The surface this nanobody covers is mostly helical: a patch of aliphatic and aromatic side chains mixed with several arginines and a few acidic residues. It belongs to a DUF2285 domain-containing protein from Acetobacteraceae.

Target sequence: MRPAPRTAHAPRFGSIAAAEPFRSAEEAWLWTMAALIARRDGARVTAGKGEKVRPCEPDDVIKCLDRLYRQRRIDLIHARVMRVWGERGAAPDPRHASERADHAQWREAMNRLEWPLRVKGIVA

Starting nanobody (VHH): QLQLVESGGGLVQAGGSMRLSCAASRNIGSYEMGWHRQAPGKQRELVAKIEDESTDYADSVKGRFTISRDNTKNTVYLQMNSLKVEDTAVYYCAATRLFIEETYWGQGTQVTVSS

Folding the sequences together gives this model.
Amino acid sequence: MRPAPRTAHAPRFGSIAAAEPFRSAEEAWLWTMAALIARRDGARVTAGKGEKVRPCEPDDVIKCLDRLYRQRRIDLIHARVMRVWGERGAAPDPRHASERADHAQWREAMNRLEWPLRVKGIVA
Amino acid sequence: QLQLVESGGGLVQAGGSMRLSCAASRNIGSYEMGWHRQAPGKQRELVAKIEDESTDYADSVKGRFTISRDNTKNTVYLQMNSLKVEDTAVYYCAATRLFIEETYWGQGTQVTVSS
């Protein structure tokens, strides 16, 4: 799952495993939900052939969301939409009329999550 | 690994009052907190829940039970008034994460209402 510990000298080119930040808050959230659902459901994690090494654990993303919620930057409507669509593994699609209201909430939540994740190096 | 420890249960006369407490091992501000109960031979049922300032109650306890919380003490309370024999059950504290449906349970506390 994670790369083996390196005892090599850091800048001497002996270490090649580098964490890859997510490209967006949305990517980070969908990844987080997939990992947490697997943990909740007791699924065995298959060794990640080609799986990217990420600069965080899923709970690090949750911690940022918890802080945003306590600061009233994310509300219960945002949380519901993030949970529902996160469990589905995909963002709401604005091309479907039945998903447009959720998509608006989802976009707002992702916009508010983006900067905190960038500050922590989780998102590029 | 949120841990929940219930206290305050015991024996009480019908018509009496009792207050249950649930101490959490971590900050509970981002959890929906709740009380459930299970009477002998019955399924566990929701009694009350609280999320932020929003509360909800089973019809059978409305007007008699009050859920509240103190986030500075990481504690949730259930005030039970006008107790009836049918309120006899093991009462469980539950915590559900806000952003993913993952629920943690306490070990339960017995409440016995005698007539």
């Amino acid at each position: 799952m994670r790369p083996a510990p390196r005892t090599a000298h850091a800048p001497r080119f002996g270490s090649i495993a580098a964490a890859e930040p997510f490209r967006s808050a949305e990517e980070a959230w969908l990844w987080t939900m997939a990992a947490l659902i697997a943990r909740r459901d007791g699924a065995r994690v298959t060794a990640g052939k080609g799986e990217k090494v990420r600069p965080c654990e899923p709970d690090d993303v949750i911690k940022c969301l918890d802080r945003l919620y306590r600061q009233r930057r994310i509300d219960l409507i945002h949380a519901r939409v993030m949970r529902v669509w996160g469990e589905r593994g995909a963002a709401p699609d604005p091309r479907h009329a039945s998903e447009r209201a959720d998509h608006a909430q989802w976009r707002e939540a992702m916009n508010r999550l983006e900067w905190p994740l960038r500050v922590k190096g989780i998102v590029a | 690994q949120l841990q929940l420890v219930e206290s305050g249960g015991g024996l009480v006369q019908a018509g009496g009052s009792m207050r249950l407490s649930c101490a959490a091992s971590r900050n509970i501000g981002s959890y929906e907190m709740g009380w459930h109960r299970q009477a002998p031979g019955k399924q566990r049922e929701l009694v009350a829940k609280i999320e932020d300032e929003s509360t909800d109650y089973a019809d059978s306890v409305k007007g008699r039970f009050t859920i509240s919380r103190d986030n500075t003490k990481n504690t949730v309370y259930l005030q039970m008034n006008s107790l009836k024999v049918e309120d006899t059950a093991v009462y469980y504290c539950a915590a559900t994460r806000l952003f993913i449906e993952e629920t943690y349970w306490g070990q339960g506390t017995q409440v016995t209402v005698s007539s």

None of these binders has been made or assayed, and all structures and binding effects are predictions. Numbering runs sequentially along each chain and follows no antibody scheme.

At the start, binder residues 97 to 102 in CDR3 lie across the target's helices. In CDR1, S30 meets target D66, and in CDR2, E51 meets target L76. Each mutant makes one replacement in the incumbent, the best design so far, and is judged against it.

## Mutant 1: I100Y

Replacing I100 in CDR3 with tyrosine is predicted to impair binding severely. The isoleucine rests against the nonpolar target residues M33, L36 and I37, whereas the mutant cannot be placed reliably on the target. A broad ring with a polar tip may fit this site poorly.

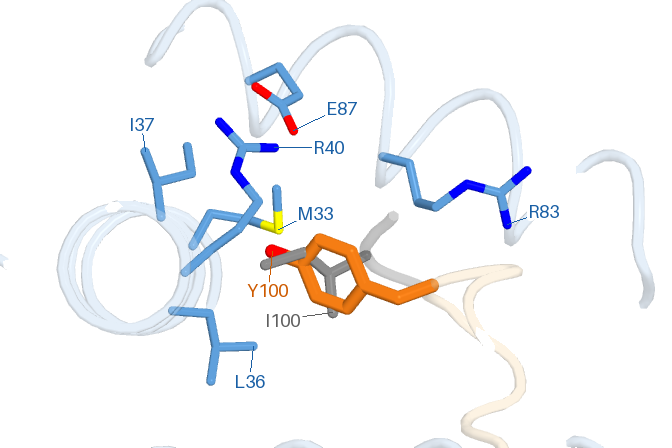
I100Y near target M33, L36 and I37, with the old side chain in gray, the new one in orange and target residues in blue. The close-ups each come from a single predicted structure, whose polar contacts are dashed; the description keeps to bonds found in a majority of the models.

## Mutant 2: E51I

E51I, in CDR2, is predicted to improve binding greatly. Old and new side chains both touch target L76, but isoleucine offers it a hydrocarbon partner and probably avoids the cost of shielding a charge from water. Binder D52 also gains a hydrogen bond and packing with target Y69, and binder R97 forms a salt bridge to target D66. This mutant becomes the incumbent.

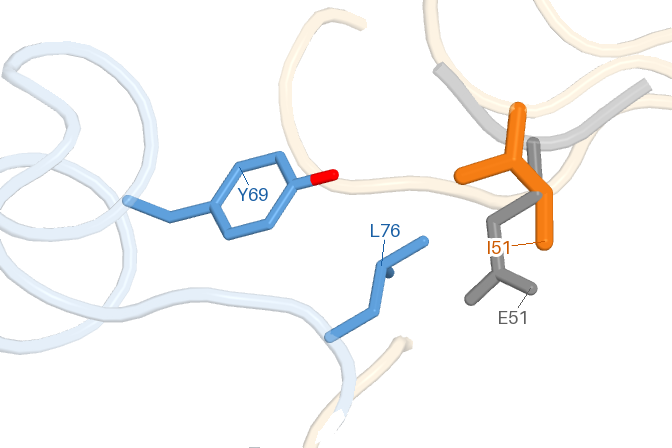
E51I beside target Y69 and L76.

## Mutant 3: S30I

In CDR1, S30I is predicted to impair binding. Serine hydrogen-bonds to target D66, while isoleucine touches D66 and R70 but has no hydroxyl to offer the carboxylate. The packing of binder D52 against target Y69 is lost too, as is the salt bridge from binder R97 to D66. Added nonpolar contact seems a poor trade for these interactions.

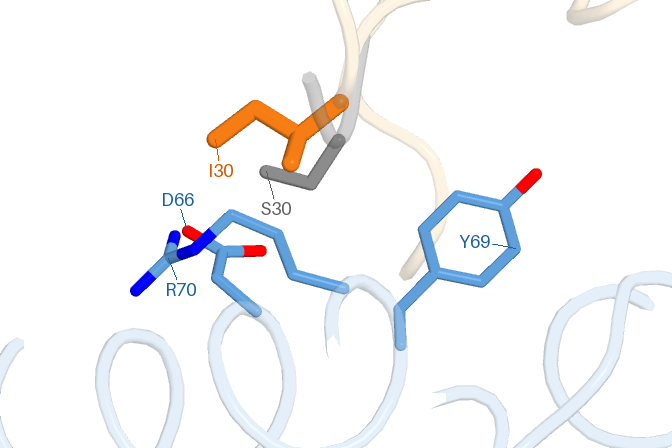
S30I with target D66, Y69 and R70.

## Mutant 4: I100Q

The replacement I100Q is predicted to impair binding sharply. Glutamine puts a polar amide where isoleucine meets the target's hydrophobic side chains, and no dependable bound arrangement emerges. Since glutamine is smaller than tyrosine, bulk alone is unlikely to explain this position's sensitivity.

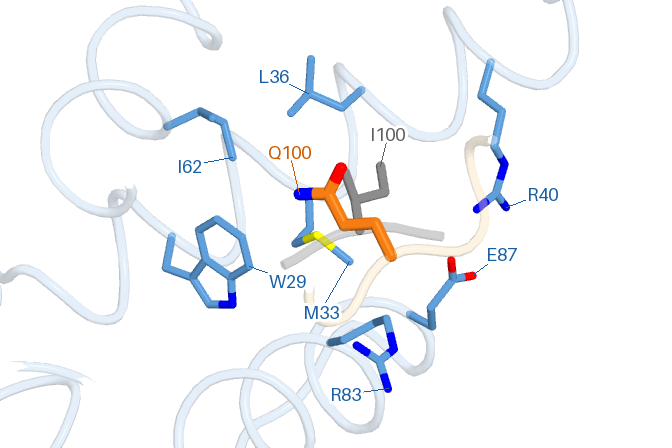
I100Q laid onto the earlier design's pose, near target M33, L36 and I62.

## Mutant 5: E101G

Removing a CDR3 side chain with E101G is predicted to improve binding. The glutamate's backbone hydrogen-bonds to target R40, whereas glycine only grazes target R83. Its neighbors rearrange: binder R97 gains a salt bridge to target D59, and both R97 and I100 now reach target I62. In exchange, binder L98 loses its backbone hydrogen bond to target R83, and binder F99 its contact with target W29.

Glycine's small size and backbone freedom may let the loop settle more favorably. The incumbent now carries E51I and E101G.

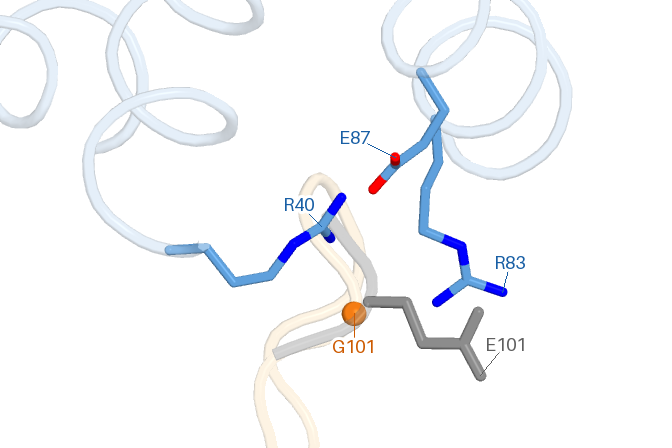
E101G near target R40, R83 and E87.

## Mutant 6: S30L

S30L is predicted to impair binding. Leucine keeps the serine's packing against target D66 and Y69 but loses the hydrogen bond to D66. Binder N27 also parts from target R70, and binder R97 from target D59 and I62. Together with S30I, this suggests that the site prefers a small hydrogen-bond donor to a larger hydrocarbon.

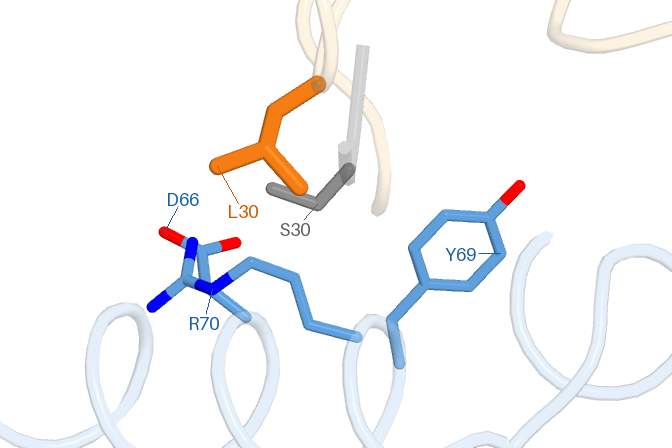
S30L beside target D66, Y69 and R70.

## Mutant 7: I100R

Introducing a positive charge with I100R is predicted to impair binding greatly. In the incumbent, isoleucine nestles against target L36 and I62; with arginine, the complex has no trustworthy geometry. A long, charged side chain is probably ill suited to these aliphatic partners, especially with target arginines nearby.

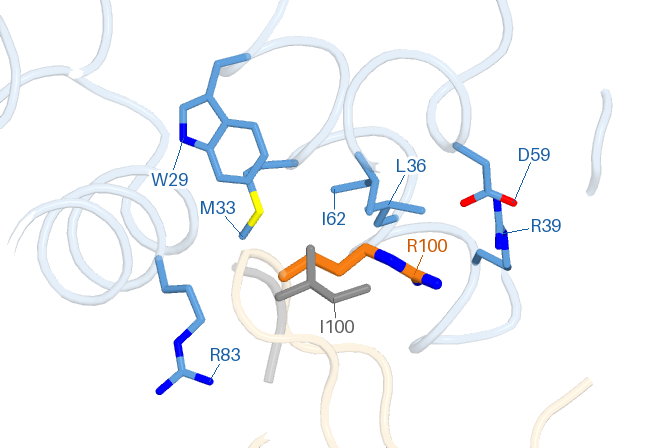
I100R among target L36, R39, I62 and R83.

## Mutant 8: G101Y

G101Y, in CDR3, is predicted to impair binding severely. Tyrosine lies against target R83, which glycine hardly reaches, but binder N27, S30 and R97 lose their packing with target R70, Y69 and I62, respectively. The ring appears to buy a local contact at the expense of the fit of CDR1 and CDR3.

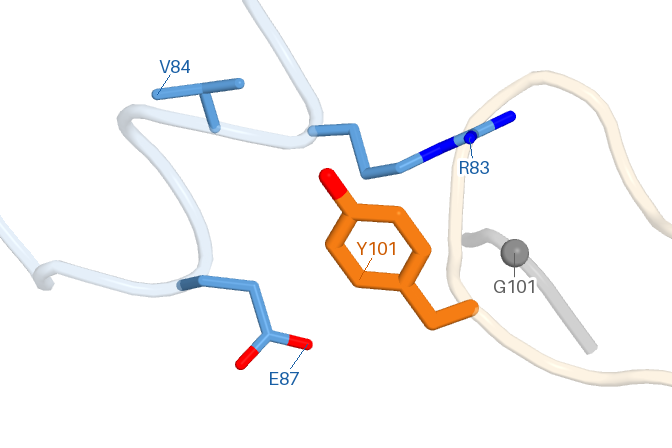
G101Y with target R83, V84 and E87.

## Mutant 9: G29F

Adding a ring to CDR1 with G29F is predicted to impair binding. Glycine only brushes target Y69 and R70, while phenylalanine leans on R70. Meanwhile binder N27 loses its own contact with R70, binder S30 with Y69, and binder R97 with target I62. The added bulk may push neighboring residues out of position.

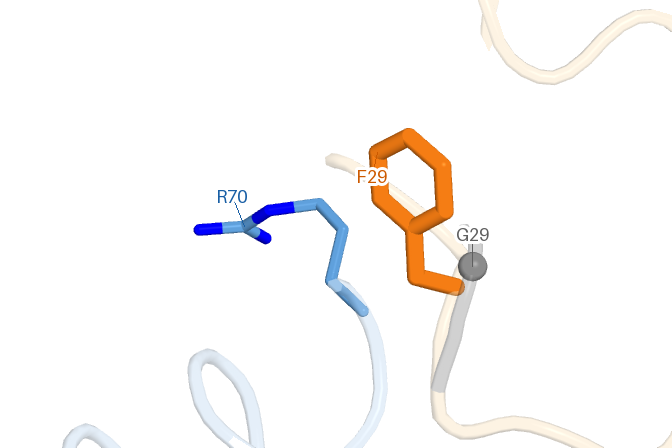
G29F next to target R70.

## Mutant 10: G101D

The replacement G101D is predicted to impair binding. In place of glycine's faint contact with target R83, aspartate makes a backbone hydrogen bond to target R40, and binder L98 regains its backbone bond to R83. These gains do not explain the outcome. Glycine outranks glutamate, tyrosine and aspartate here, which is consistent with a loop that needs room or flexibility.

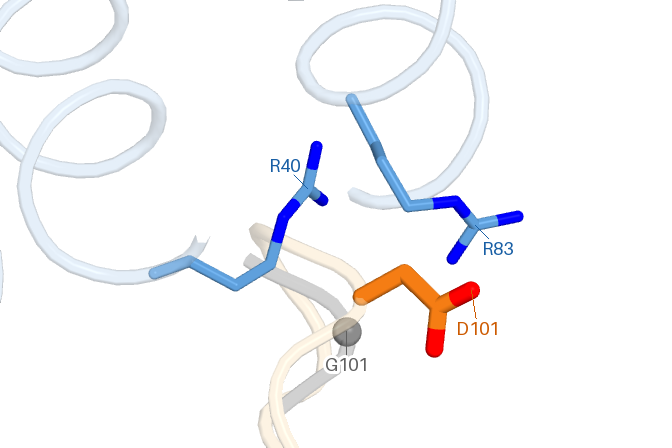
G101D near target R40 and R83.

## Mutant 11: L98P

In CDR3, L98P is predicted to impair binding drastically. Leucine sits against target Y69 and L76, and the proline mutant finds no convincing placement. Proline has a shorter reach, restricts the backbone and lacks an amide hydrogen, so it could spoil both the packing and the loop's shape.

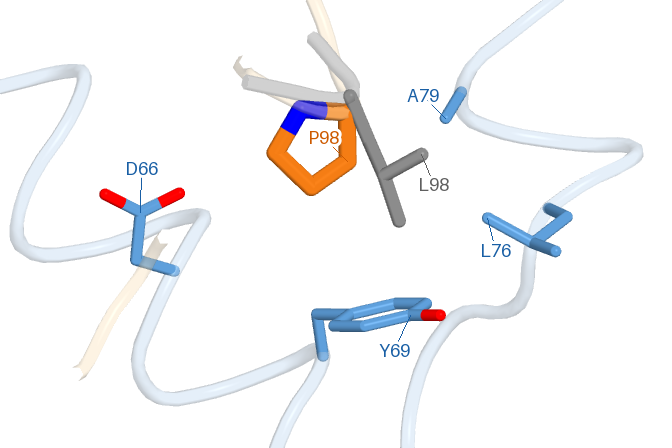
L98P with target Y69, L76 and A79.

## Mutant 12: R97V

R97V is predicted to impair binding greatly. This CDR3 arginine forms salt bridges with target D59 and D66 and lies along I62, whereas valine keeps no consistent contact with the target. Binder F99 trades target Y69 for W29, and binder I100 loses I62. A new backbone hydrogen bond from binder S30 to D66 does not compensate. Valine is probably too short and nonpolar to engage this acidic stretch.

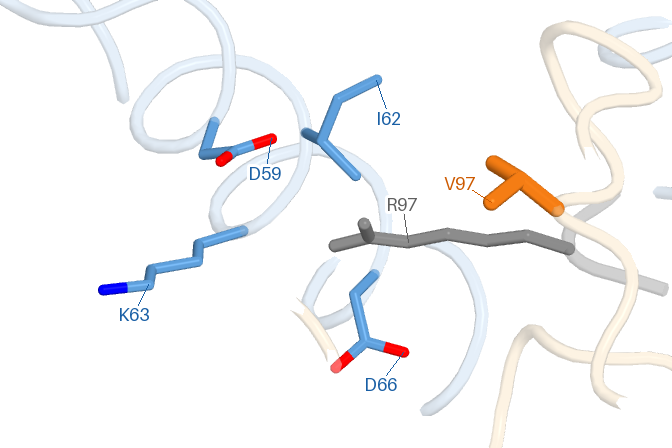
R97V near target D59, I62, K63 and D66.

## Mutant 13: R97H

At the same position, R97H is predicted to improve binding. Histidine gives up the salt bridges but still touches target I62 and hydrogen-bonds to D66, both of which valine fails to do. Binder N27 and S30 lose their packing with target R70 and Y69, respectively.

The contacts alone do not show why histidine outranks arginine, though a compact ring may cost less to immobilize and strip of water. R97H joins E51I and E101G in the incumbent.

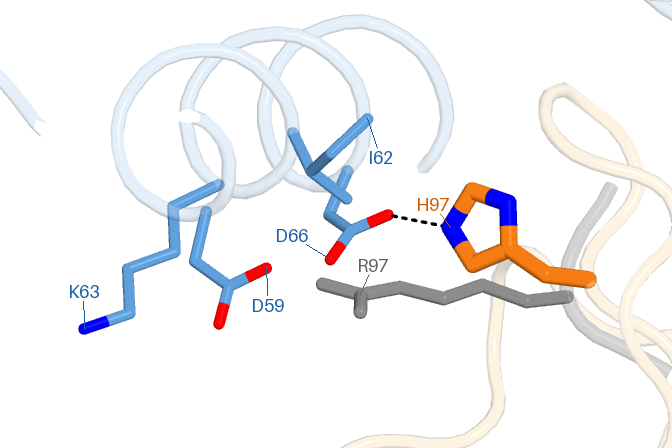
R97H near target D59, I62, K63 and D66.

## Mutant 14: F99D

F99D, in CDR3, is predicted to impair binding severely. The incumbent's phenylalanine occupies a pocket lined by target W29, L65, Y69, I74, A79 and M82. With aspartate, no reliable complex is obtained. A short carboxylate would presumably leave much of the pocket empty while burying a charge.

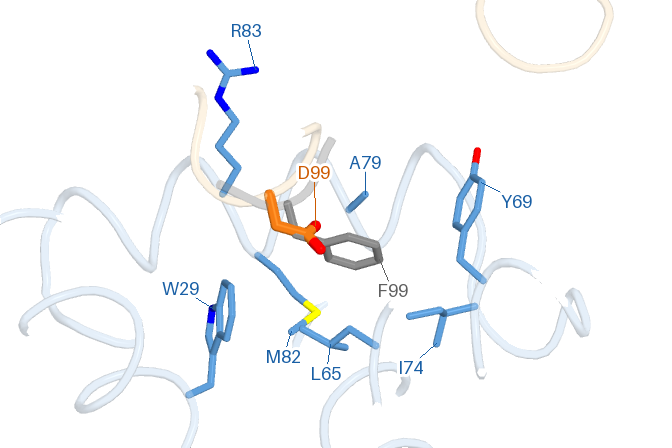
F99D laid onto the earlier design's pose, among target W29, L65, Y69, I74, A79 and M82.

## Mutant 15: F99G

Removing the side chain with F99G is predicted to impair binding sharply. The ring's packing gives way to a backbone hydrogen bond with target R83, and the nanobody moves on the surface. Binder S30, L98 and I100 pick up target Y69, L65 and W29, respectively, but binder D52 lets go of Y69 and L98 leaves target L76. The neighbors apparently cannot stand in for the missing ring.

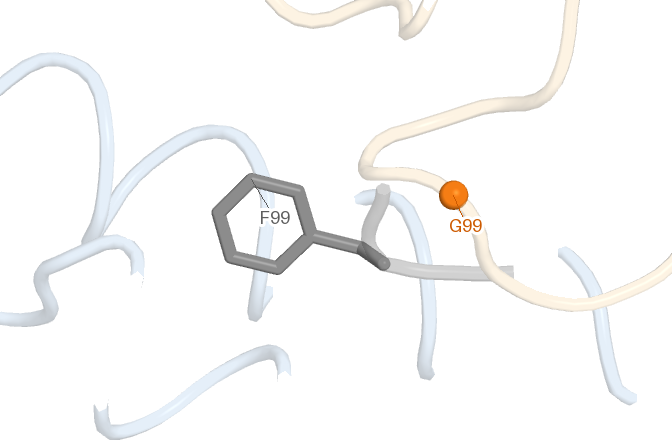
F99G, with the old binder laid onto the new pose and no target residue close enough to be drawn.

## Mutant 16: F99P

The replacement F99P is predicted to impair binding drastically. Where phenylalanine reaches into the target's hydrophobic pocket, proline leaves the binder's position uncertain. Being nonpolar is evidently not enough: proline's small ring probably cannot fill the space and may distort CDR3.

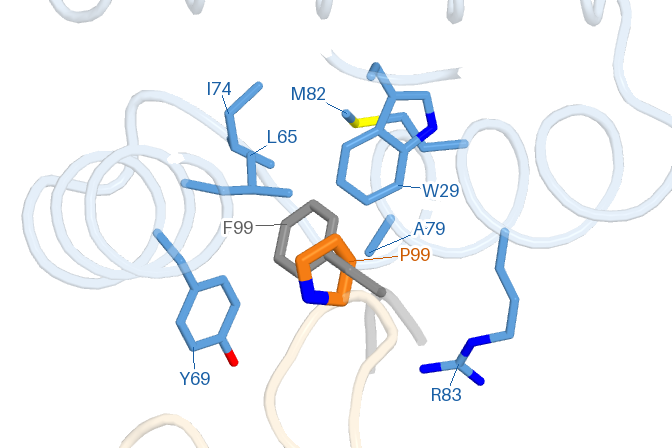
F99P with target W29, L65, Y69, I74, A79 and M82.

## Mutant 17: F99W

Enlarging the ring with F99W is predicted to impair binding greatly. Tryptophan retains target L65, Y69, I74, A79 and M82, exchanges W29 for I62, and hydrogen-bonds to D66. However, binder H97 loses its hydrogen bond to D66, and binder I100 its contact with I62. The indole seems too large for the pocket, taking over partners that its neighbors otherwise use.

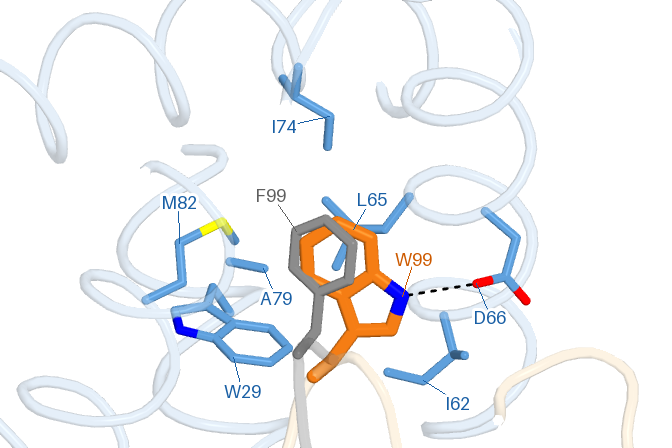
F99W among target W29, I62, L65, D66 and M82.

## What the target wants

The best design overall carries E51I, R97H and E101G. It is predicted to bind far better than the starting nanobody, and its interface is modelled with confidence.

Final sequence: QLQLVESGGGLVQAGGSMRLSCAASRNIGSYEMGWHRQAPGKQRELVAKIIDESTDYADSVKGRFTISRDNTKNTVYLQMNSLKVEDTAVYYCAATHLFIGETYWGQGTQVTVSS

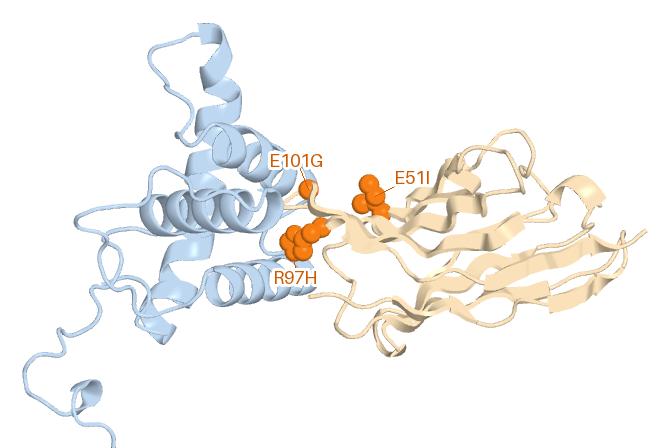
The whole final complex, with the target in pale blue, the binder in pale orange and the side chains that differ from the start as orange spheres.

The predictions favor a closely fitted hydrophobic center in CDR3. Binder F99 fills the pocket of target W29, L65, Y69, I74, A79 and M82, flanked by binder L98 on target Y69 and L76 and binder I100 on target L36 and I62. From CDR2, I51 extends the nonpolar cover over target L76. Glycine is the preferred residue among those tried at binder position 101, although it makes almost no contact itself.

Around this center, the predictions favor polar partners for target D66: a small hydroxyl at binder position 30 and, at 97, a hydrogen-bond donor that also reaches target I62, with histidine ahead of arginine. In the final model, binder R26 adds a salt bridge to D66, and binder D52 hydrogen-bonds to target Y69 and pairs with target R72, though neither binder position is varied here.

The computed outcomes argue against polar or charged side chains at binder position 100, glutamate at 51, proline at 98, aliphatic replacements at 30 or 97, and added bulk at 29 or 101. At 99, they favor keeping phenylalanine over every smaller or larger side chain tried.